Nanobody variants against a Bacteroidota RNA-binding protein

The binder covers a surface made mostly of loops and strands on its target, an RNA-binding protein from Bacteroidota. The patch mixes aliphatic side chains with polar and charged groups and exposed backbone. All structures and effects on binding here are computed, and none is measured.

Target sequence: MEFSLQGKPHIELNKLLKLLSIAESGGAANQMISDGHILRNSKIETRKRCKLIIGDVIAIQDQDVTILITT

Starting nanobody: EVQLLESGGGEVQPGGSLRLSCAASGFTIGSNLMSWYRQAPGKQREWVSTIDIDGKIYYAESVKGRFTISRDNAKNTLYLQMSSLRAEDTAVYYCATLMLVISGGRPIGAKQYWGQGTLVTVKP

The predicted pose of the binder on its target:
């Protein structure tokens, strides 16, 4: 799937997970990230407020979900 | 051509141990993210463990403390050491790698590559 920044310079990883309902709350998003469920560009990403920019590829390992960050 | 071949599955008693292997070809495992997944009959595939290109290792909560992921870069082989096995660990186990799809020098997506799987059965 794709997520458009709509002119914003970035979105924080934990906010993206909550916004797309992949996590039910900000706390749940933070836990998923710290527990190593999230990949950014084929690396495990544990920074909860990681700034995602155009071209970032996010994968949720337990949910067969891949997100491309777009314009 | 990316190929992954799992082996080492079999039947084991509860509390037993088993070591799975995944022979990789067409790429270098030491330069790629590697994962184990499993699928029990009638259930969705679930993530088990990952080792990334920096050597960071994470486990699903259900296997933490019982399973150990590792790799031997010289043999281009990924391993999963399983111990304290339970009935709920019965599944087909898959080796996997997630690779970025690059176009024009930029990521445009990712593709997951899978092995054929090896069956692990924990019996009474």
């Amino acid at each position: 799937m794709e997520f458009s920044l709509q002119g914003k310079p970035h979105i924080e990883l934990n906010k993206l997970l909550k916004l797309l309902s992949i996590a039910e709350s900000g706390g749940a998003a933070n836990q998923m990230i710290s527990d190593g469920h999230i990949l950014r560009n084929s690396k495990i990403e544990t920074r909860k407020r990681c700034k995602l920019i155009i071209g970032d590829v996010i994968a949720i390992q337990d949910q067969d979900v891949t997100i491309l960050i777009t314009t | 051509e990316v190929q992954l071949l799992e082996s080492g599955g079999g039947e084991v008693q509860p509390g037993g141990s088993l070591r799975l292997s995944c022979a990789a070809s067409g790429f270098t495992i030491g330069s790629n993210l590697m994962s184990w997944y499993r699928q029990a009959p009638g259930k969705q595939r679930e993530w088990v463990s990952t080792i990334d290109i920096d050597g960071k290792i994470y486990y699903a909560e259900s296997v933490k403390g019982r399973f150990t992921i590792s790799r031997d870069n010289a043999k281009n082989t990924l391993y999963l050491q399983m111990s304290s096995l339970r009935a709920e660990d019965t599944a087909v186990y898959y080796c996997a790698t997630l690779m970025l799809v690059i176009s024009g020098g930029r990521p445009i997506g990712a593709k997951q590559y899978w092995g054929q799987g090896t069956l692990v059965t924990v019996k009474p």

Numbering runs sequentially along each chain and follows no antibody scheme. Residues belong to the binder unless marked as the target's.

In the starting design, the first incumbent, CDR2 residues T50, D52, I53, D54 and Y58 gather around target K43 and I44. Framework residues Y37 and W47 meet the loop carrying target Q61. L33 in CDR1 rests on target L39 and S42, and L100 in CDR3 on target N41 and V57.

Design 1. With T50M, the predicted interaction with the target suffers badly. The CDR2 threonine lies against target I44 and Q61 and hydrogen-bonds to the glutamine, whereas the methionine variant cannot be placed reliably on the target. A longer side chain without a hydroxyl probably suits neither the space nor its polar neighbour.

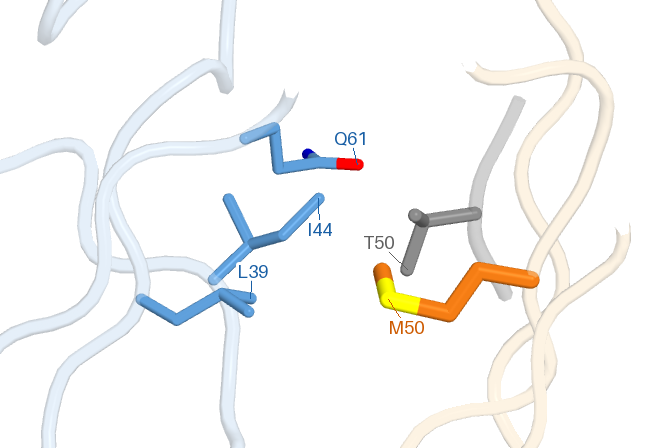
T50M beside target L39, I44 and Q61, with the old side chain in gray, the new one in orange and target residues in blue. Here and below, any dashes link polar atoms that lie close in one sampled model; a bond that most other predictions lack is treated as absent in the text.

Design 2. Y58A makes the binder bind far better in the prediction. The CDR2 tyrosine spreads over target D35, G36, I44 and T46. Alanine keeps only target G36, while nearby K56 gains contact with target I44. Despite its broad contact, the ring may have kept CDR2 from settling. This variant becomes the incumbent.

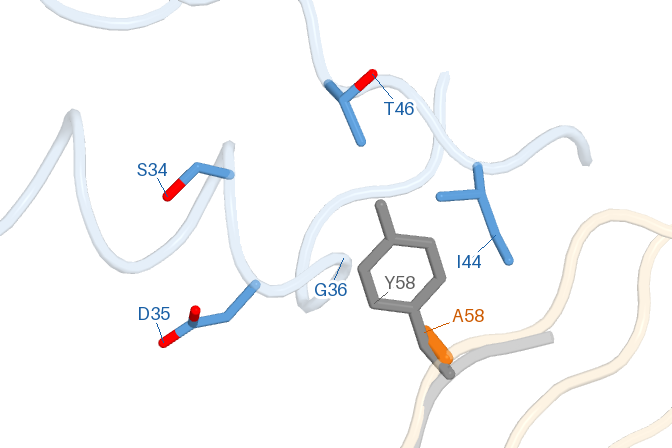
Y58A with target S34, D35, G36, I44 and T46.

Design 3. Versus the incumbent, Y59F is predicted to bind about equally well. This CDR2 tyrosine only grazes target D35, and phenylalanine grazes target D35 and H37. The hydroxyl appears to add little at the rim of the interface, and the mutation is not kept.

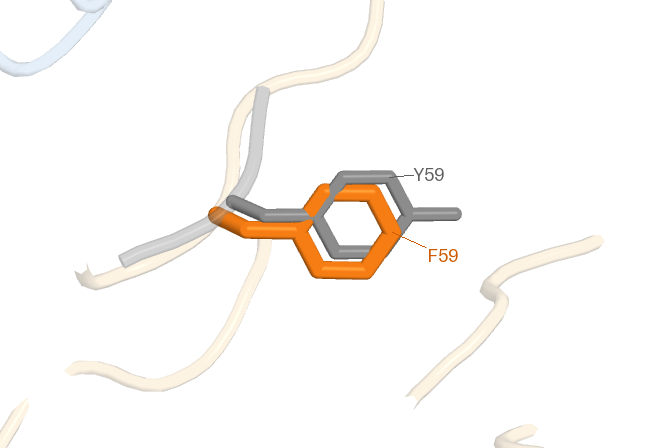
Y59F, with no target residue close enough to draw.

Design 4. The modelled interaction between the target and the G30S/V101I variant is essentially unaffected. Neither position 30 in CDR1 nor position 101 in CDR3 touches the target consistently, before or after. E61 comes near the like-charged target D35, at no evident net cost. The incumbent stays.

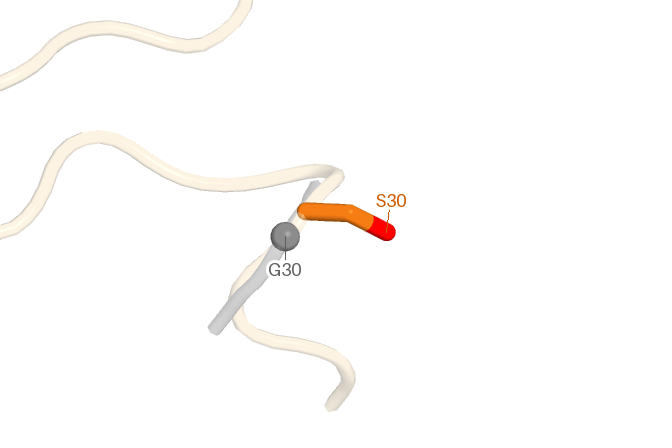
G30S, with no target residue near enough to show.

Design 5. D52W makes predicted binding far worse. The CDR2 aspartate fits against target K43 and I44 and hydrogen-bonds to the backbone of the latter. With tryptophan, no dependable arrangement of the complex emerges. The bulky indole cannot accept a hydrogen bond as a carboxylate does, and it probably crowds the target loop too.

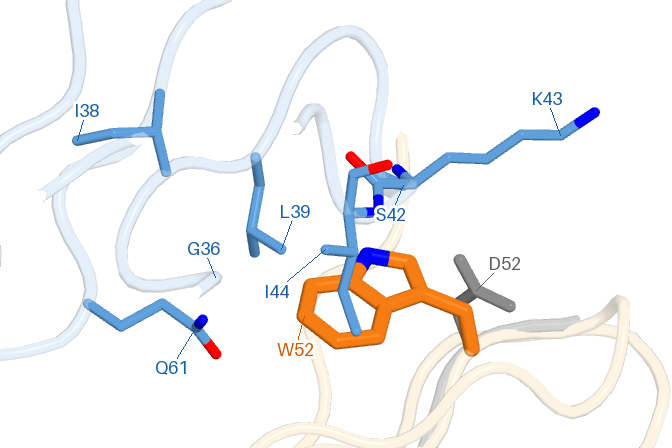
D52W laid onto the earlier design's pose, with target residues including L39, S42, K43 and I44.

Design 6. Against the incumbent, T50P/L100F is expected to bind far worse. Proline stays against target I44 and Q61 but has no hydroxyl to bond to the glutamine. In CDR3, phenylalanine adds target S42 to leucine's contacts with target N41 and V57. Meanwhile L33 loses target S42, and P107 gains target V57. The missing hydrogen bond and the extra bulk could both contribute.

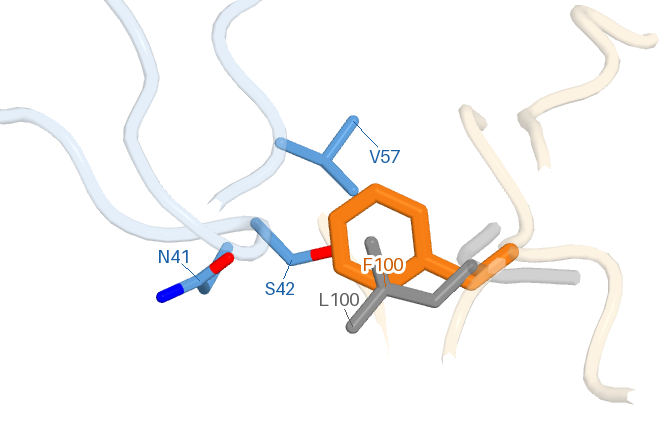
The L100F mutation of T50P/L100F, with target N41, S42 and V57.

Design 7. With L100F alone, the computed interaction suffers. The ring again keeps target N41 and V57 and reaches target S42, yet branched leucine seems to match this surface better. The loss is smaller than in design 6, which suggests that T50P does additional harm there.

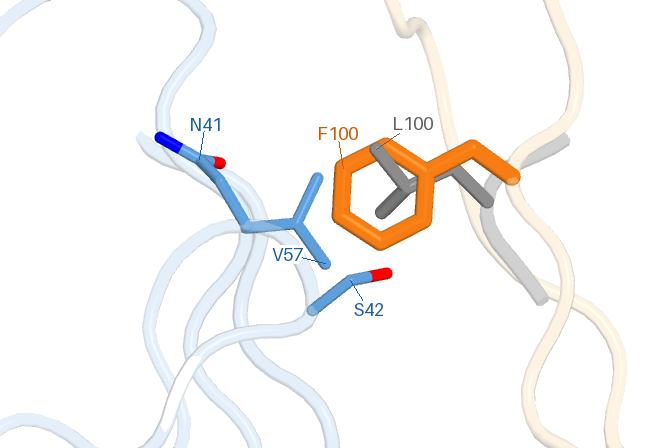
L100F with target N41, S42 and V57.

Design 8. P107V leaves the binder's predicted affinity about the same. Proline and valine both skim target G55, V57 and L68, so this stretch of CDR3 seems neither to press on the target's strands nor to depend on proline's rigidity. P107 stays.

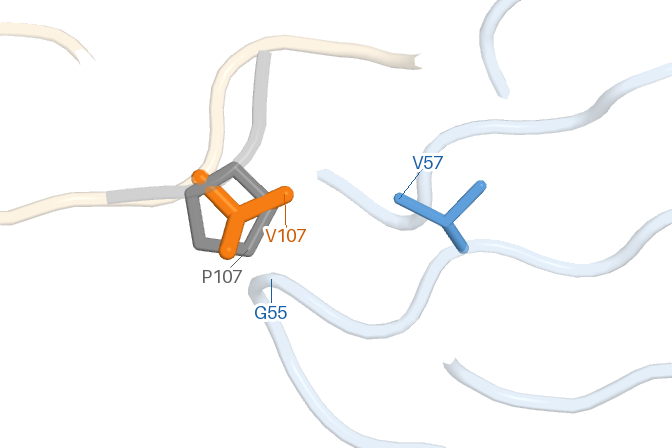
P107V with target G55 and V57.

Design 9. Compared with the incumbent, K56R/I108P is predicted to bind far worse. Beforehand, K56 in CDR2 leans on target I44 and I108 in CDR3 brushes target L68. Afterwards, the binder's position is too uncertain to assign contacts. Arginine keeps the charge but has a broader tip, and proline restricts the loop backbone, so either could be responsible.

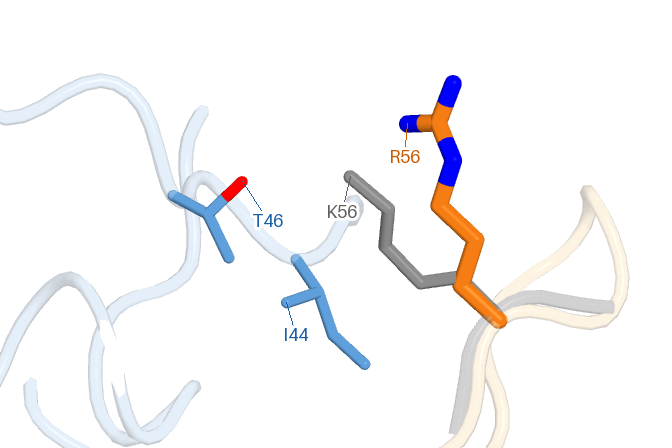
K56R laid onto the earlier design's pose, with target I44 and T46.

Design 10. The predicted interaction between the target and the V101I variant is largely unaffected. As in design 4, neither side chain makes lasting contact with the target, so the added carbon apparently has nothing to engage. The incumbent stands.

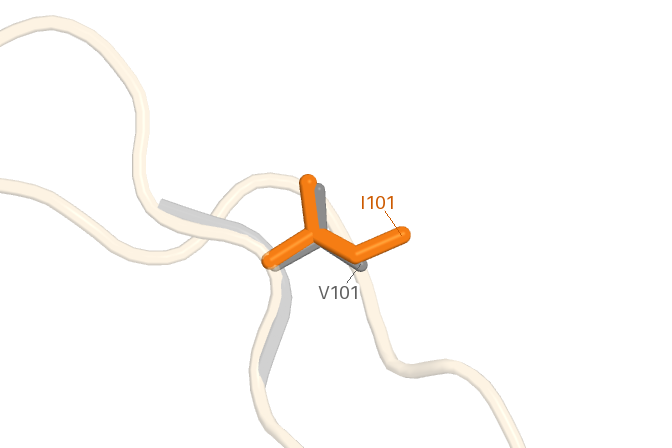
V101I, with no target residue within drawing range.

Design 11. L33W makes the binder bind far worse in the model. Tryptophan retains the CDR1 leucine's contacts with target L39 and S42, but T50 loses target I44 and L100 loses target N41. Losses in both other CDRs suggest that the large ring props the surfaces apart.

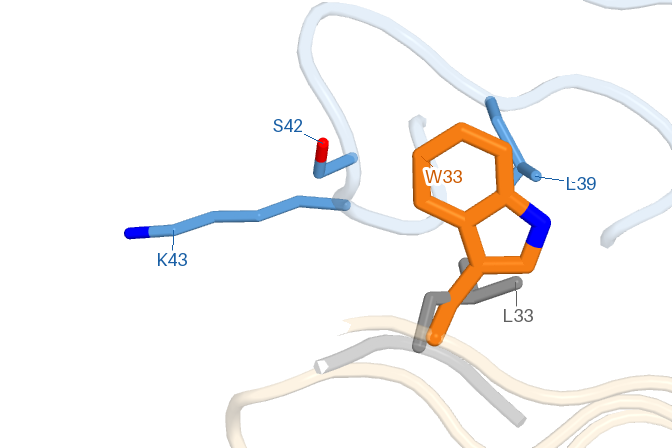
L33W with target L39, S42 and K43.

Design 12. Versus the incumbent, D52I has far weaker predicted binding. Aspartate's grip on target K43 and I44 gives way to a complex with no reliable geometry. Isoleucine is much smaller than tryptophan, so bulk alone is an unlikely explanation. Both lack an acceptor for the hydrogen bond to the target backbone.

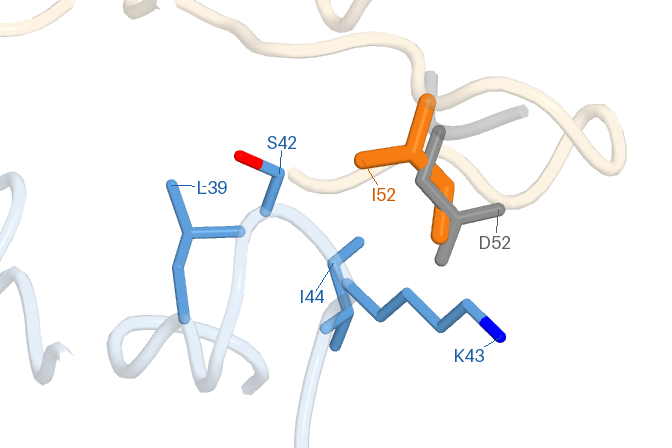
D52I laid onto the earlier design's pose, with target L39, S42, K43 and I44.

Design 13. With D52Y/K56N, the modelled interaction suffers heavily. Both original CDR2 residues touch target I44, and the variant has no trustworthy placement. Losing aspartate's backbone hydrogen bond could be enough, judging by designs 5 and 12, so the effect of the shorter, neutral N56 remains unknown.

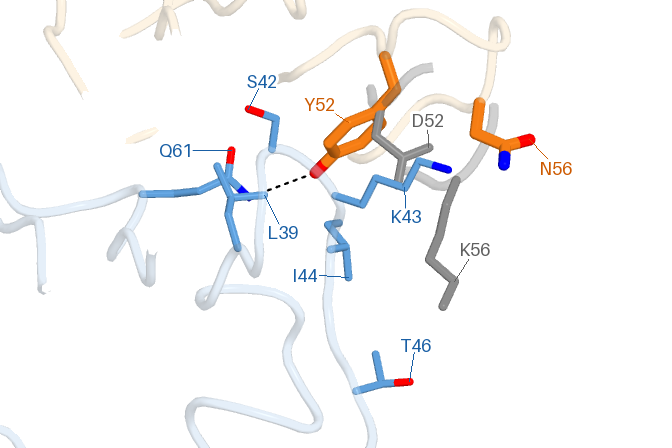
D52Y/K56N laid onto the earlier design's pose, with target residues including K43, I44 and T46.

Design 14. R106I makes no appreciable difference to predicted binding. Neither residue at this CDR3 position holds a contact with the target, which may be why exchanging a positive charge for a hydrophobic group matters so little. The mutation is not carried forward.

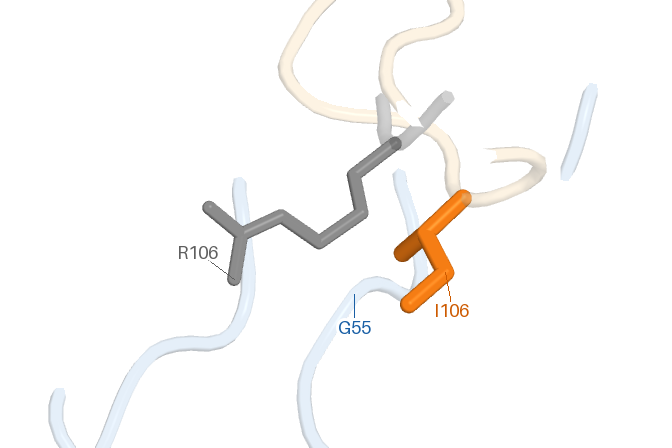
R106I with target G55.

Design 15. Relative to the incumbent, T50V is expected to bind worse. Valine has nearly the shape of threonine and still sits against target I44 and Q61, but a methyl replaces the hydroxyl and the hydrogen bond to target Q61 disappears. This is the cleanest sign that the bond matters, and it agrees with the methionine and proline results.

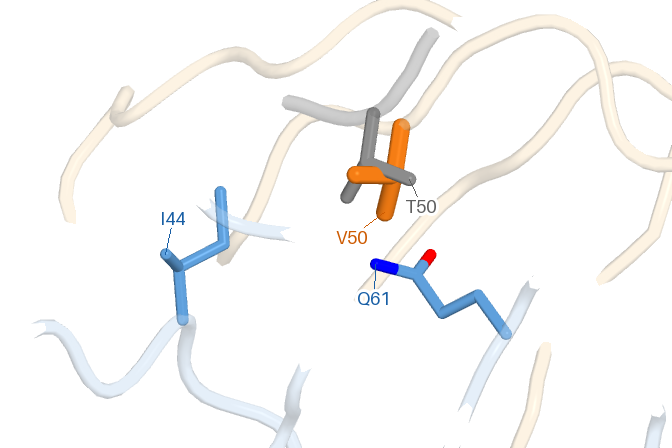
T50V with target I44 and Q61.

Design 16. The predicted interaction between the target and the I108V/Q112R variant benefits. In CDR3, valine brushes target L68 just as isoleucine does. Q112 has no stable partner on the target, whereas the longer arginine donates a hydrogen bond to the backbone of target I60. That bond is a plausible cause, although neither mutation is tested alone. Both pass into the new incumbent.

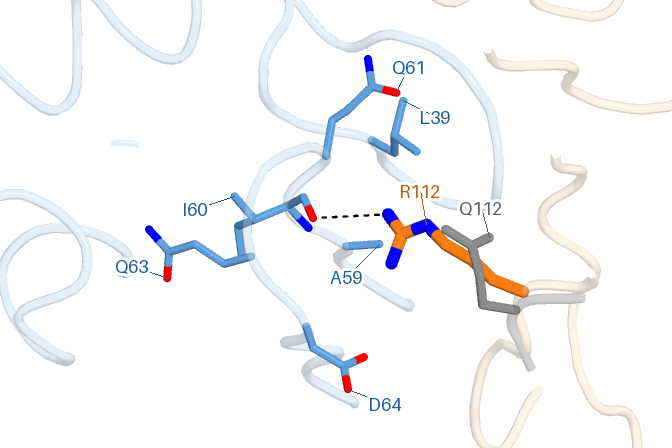
Q112R with target residues including A59, I60, Q61 and D64.

Design 17. I53Y/A58H makes computed binding far worse. Tyrosine adds target S42 to isoleucine's contact with target K43, and histidine extends beyond alanine's target G36 to target D35 and I44. Framework W47, however, no longer rests against target D62. A ring at 58 may restore the obstruction inferred in design 2, but the two CDR2 mutations cannot be separated here.

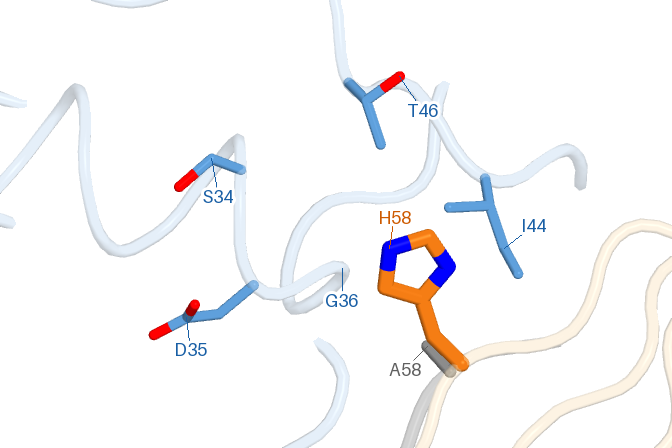
A58H with target S34, D35, G36, I44 and T46.

Design 18. Versus the incumbent, I53S is predicted to bind better. Isoleucine presses against target K43, while serine hardly reaches it, so the contacts alone do not explain the gain. A small polar residue may be a better neighbour for this lysine, which forms a salt bridge with D54. I53S joins the incumbent.

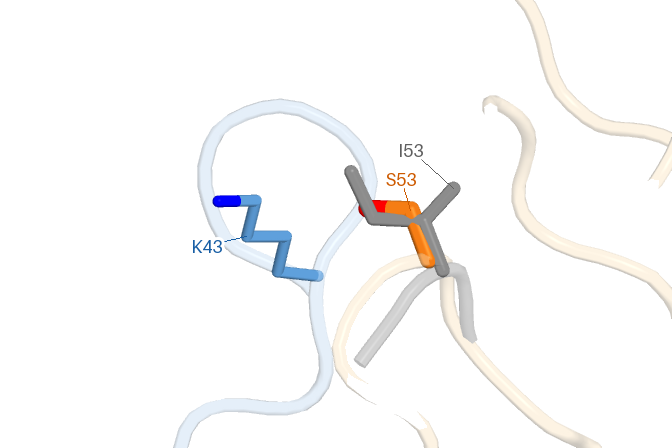
I53S with target K43.

Design 19. With L33V/D52E, the predicted interaction suffers. Valine keeps leucine's contacts with target L39 and S42. Glutamate preserves aspartate's contacts, including the bond to the target I44 backbone, and adds a salt bridge to target K43. S53 also bonds to that lysine, and R112 pairs with target D64. However, D54 no longer lies against target K43, and L100 loses a contact it has with target S42 in the incumbent. A shorter residue at 33, a longer one at 52, or both may disturb the fit more than the new polar contacts repay.

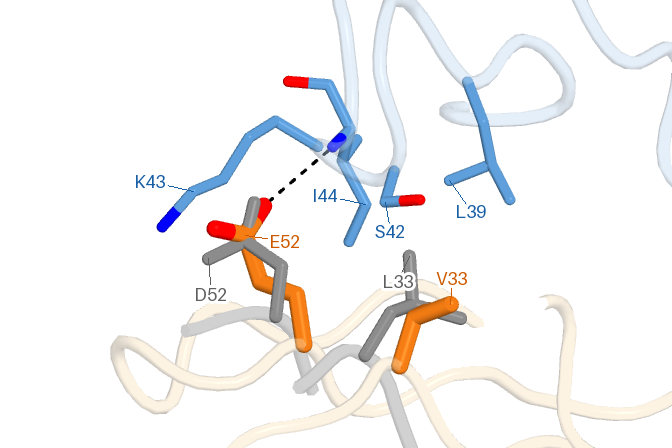
L33V/D52E with target L39, S42, K43 and I44.

The best design overall is design 18, which carries I53S/Y58A/I108V/Q112R. It is predicted to bind far better than the start, and its interface is modelled with confidence.

Final sequence: EVQLLESGGGEVQPGGSLRLSCAASGFTIGSNLMSWYRQAPGKQREWVSTIDSDGKIAYAESVKGRFTISRDNAKNTLYLQMSSLRAEDTAVYYCATLMLVISGGRPVGAKRYWGQGTLVTVKP

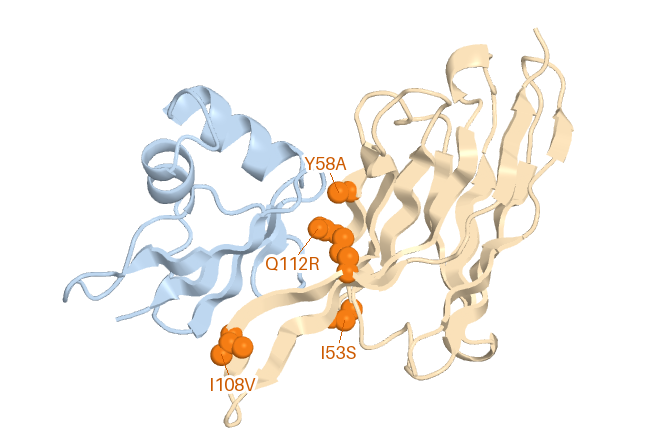
The whole final complex, with the target in pale blue, the binder in pale orange and side chains that differ from the start as orange spheres.

Against this target, the predictions favor compact polar side chains at the centre of CDR2. T50 supplies a hydroxyl for target Q61, D52 an acceptor for the target I44 backbone, and D54 a countercharge for target K43. K56 lies along target I44 and hydrogen-bonds to target T46. Beside these anchors, small residues are preferred: serine at 53 and alanine at 58.

Around that centre, the predictions favor leucine at 33 against target L39 and S42, and at 100 against target N41, S42 and V57. The framework aromatics Y37 and W47, never varied here, hold the loop at target Q61 and D62. Arginine at 112, favored together with valine at 108, reaches the target I60 backbone.

The mutations tried at 30, 59, 101, 106 and 107 offer little. For predicted binding, the changes to avoid are those that remove the hydrogen-bonding groups at 50 or 52, those that put aromatic rings at 33, 58 or 100, and the pairs K56R/I108P and L33V/D52E.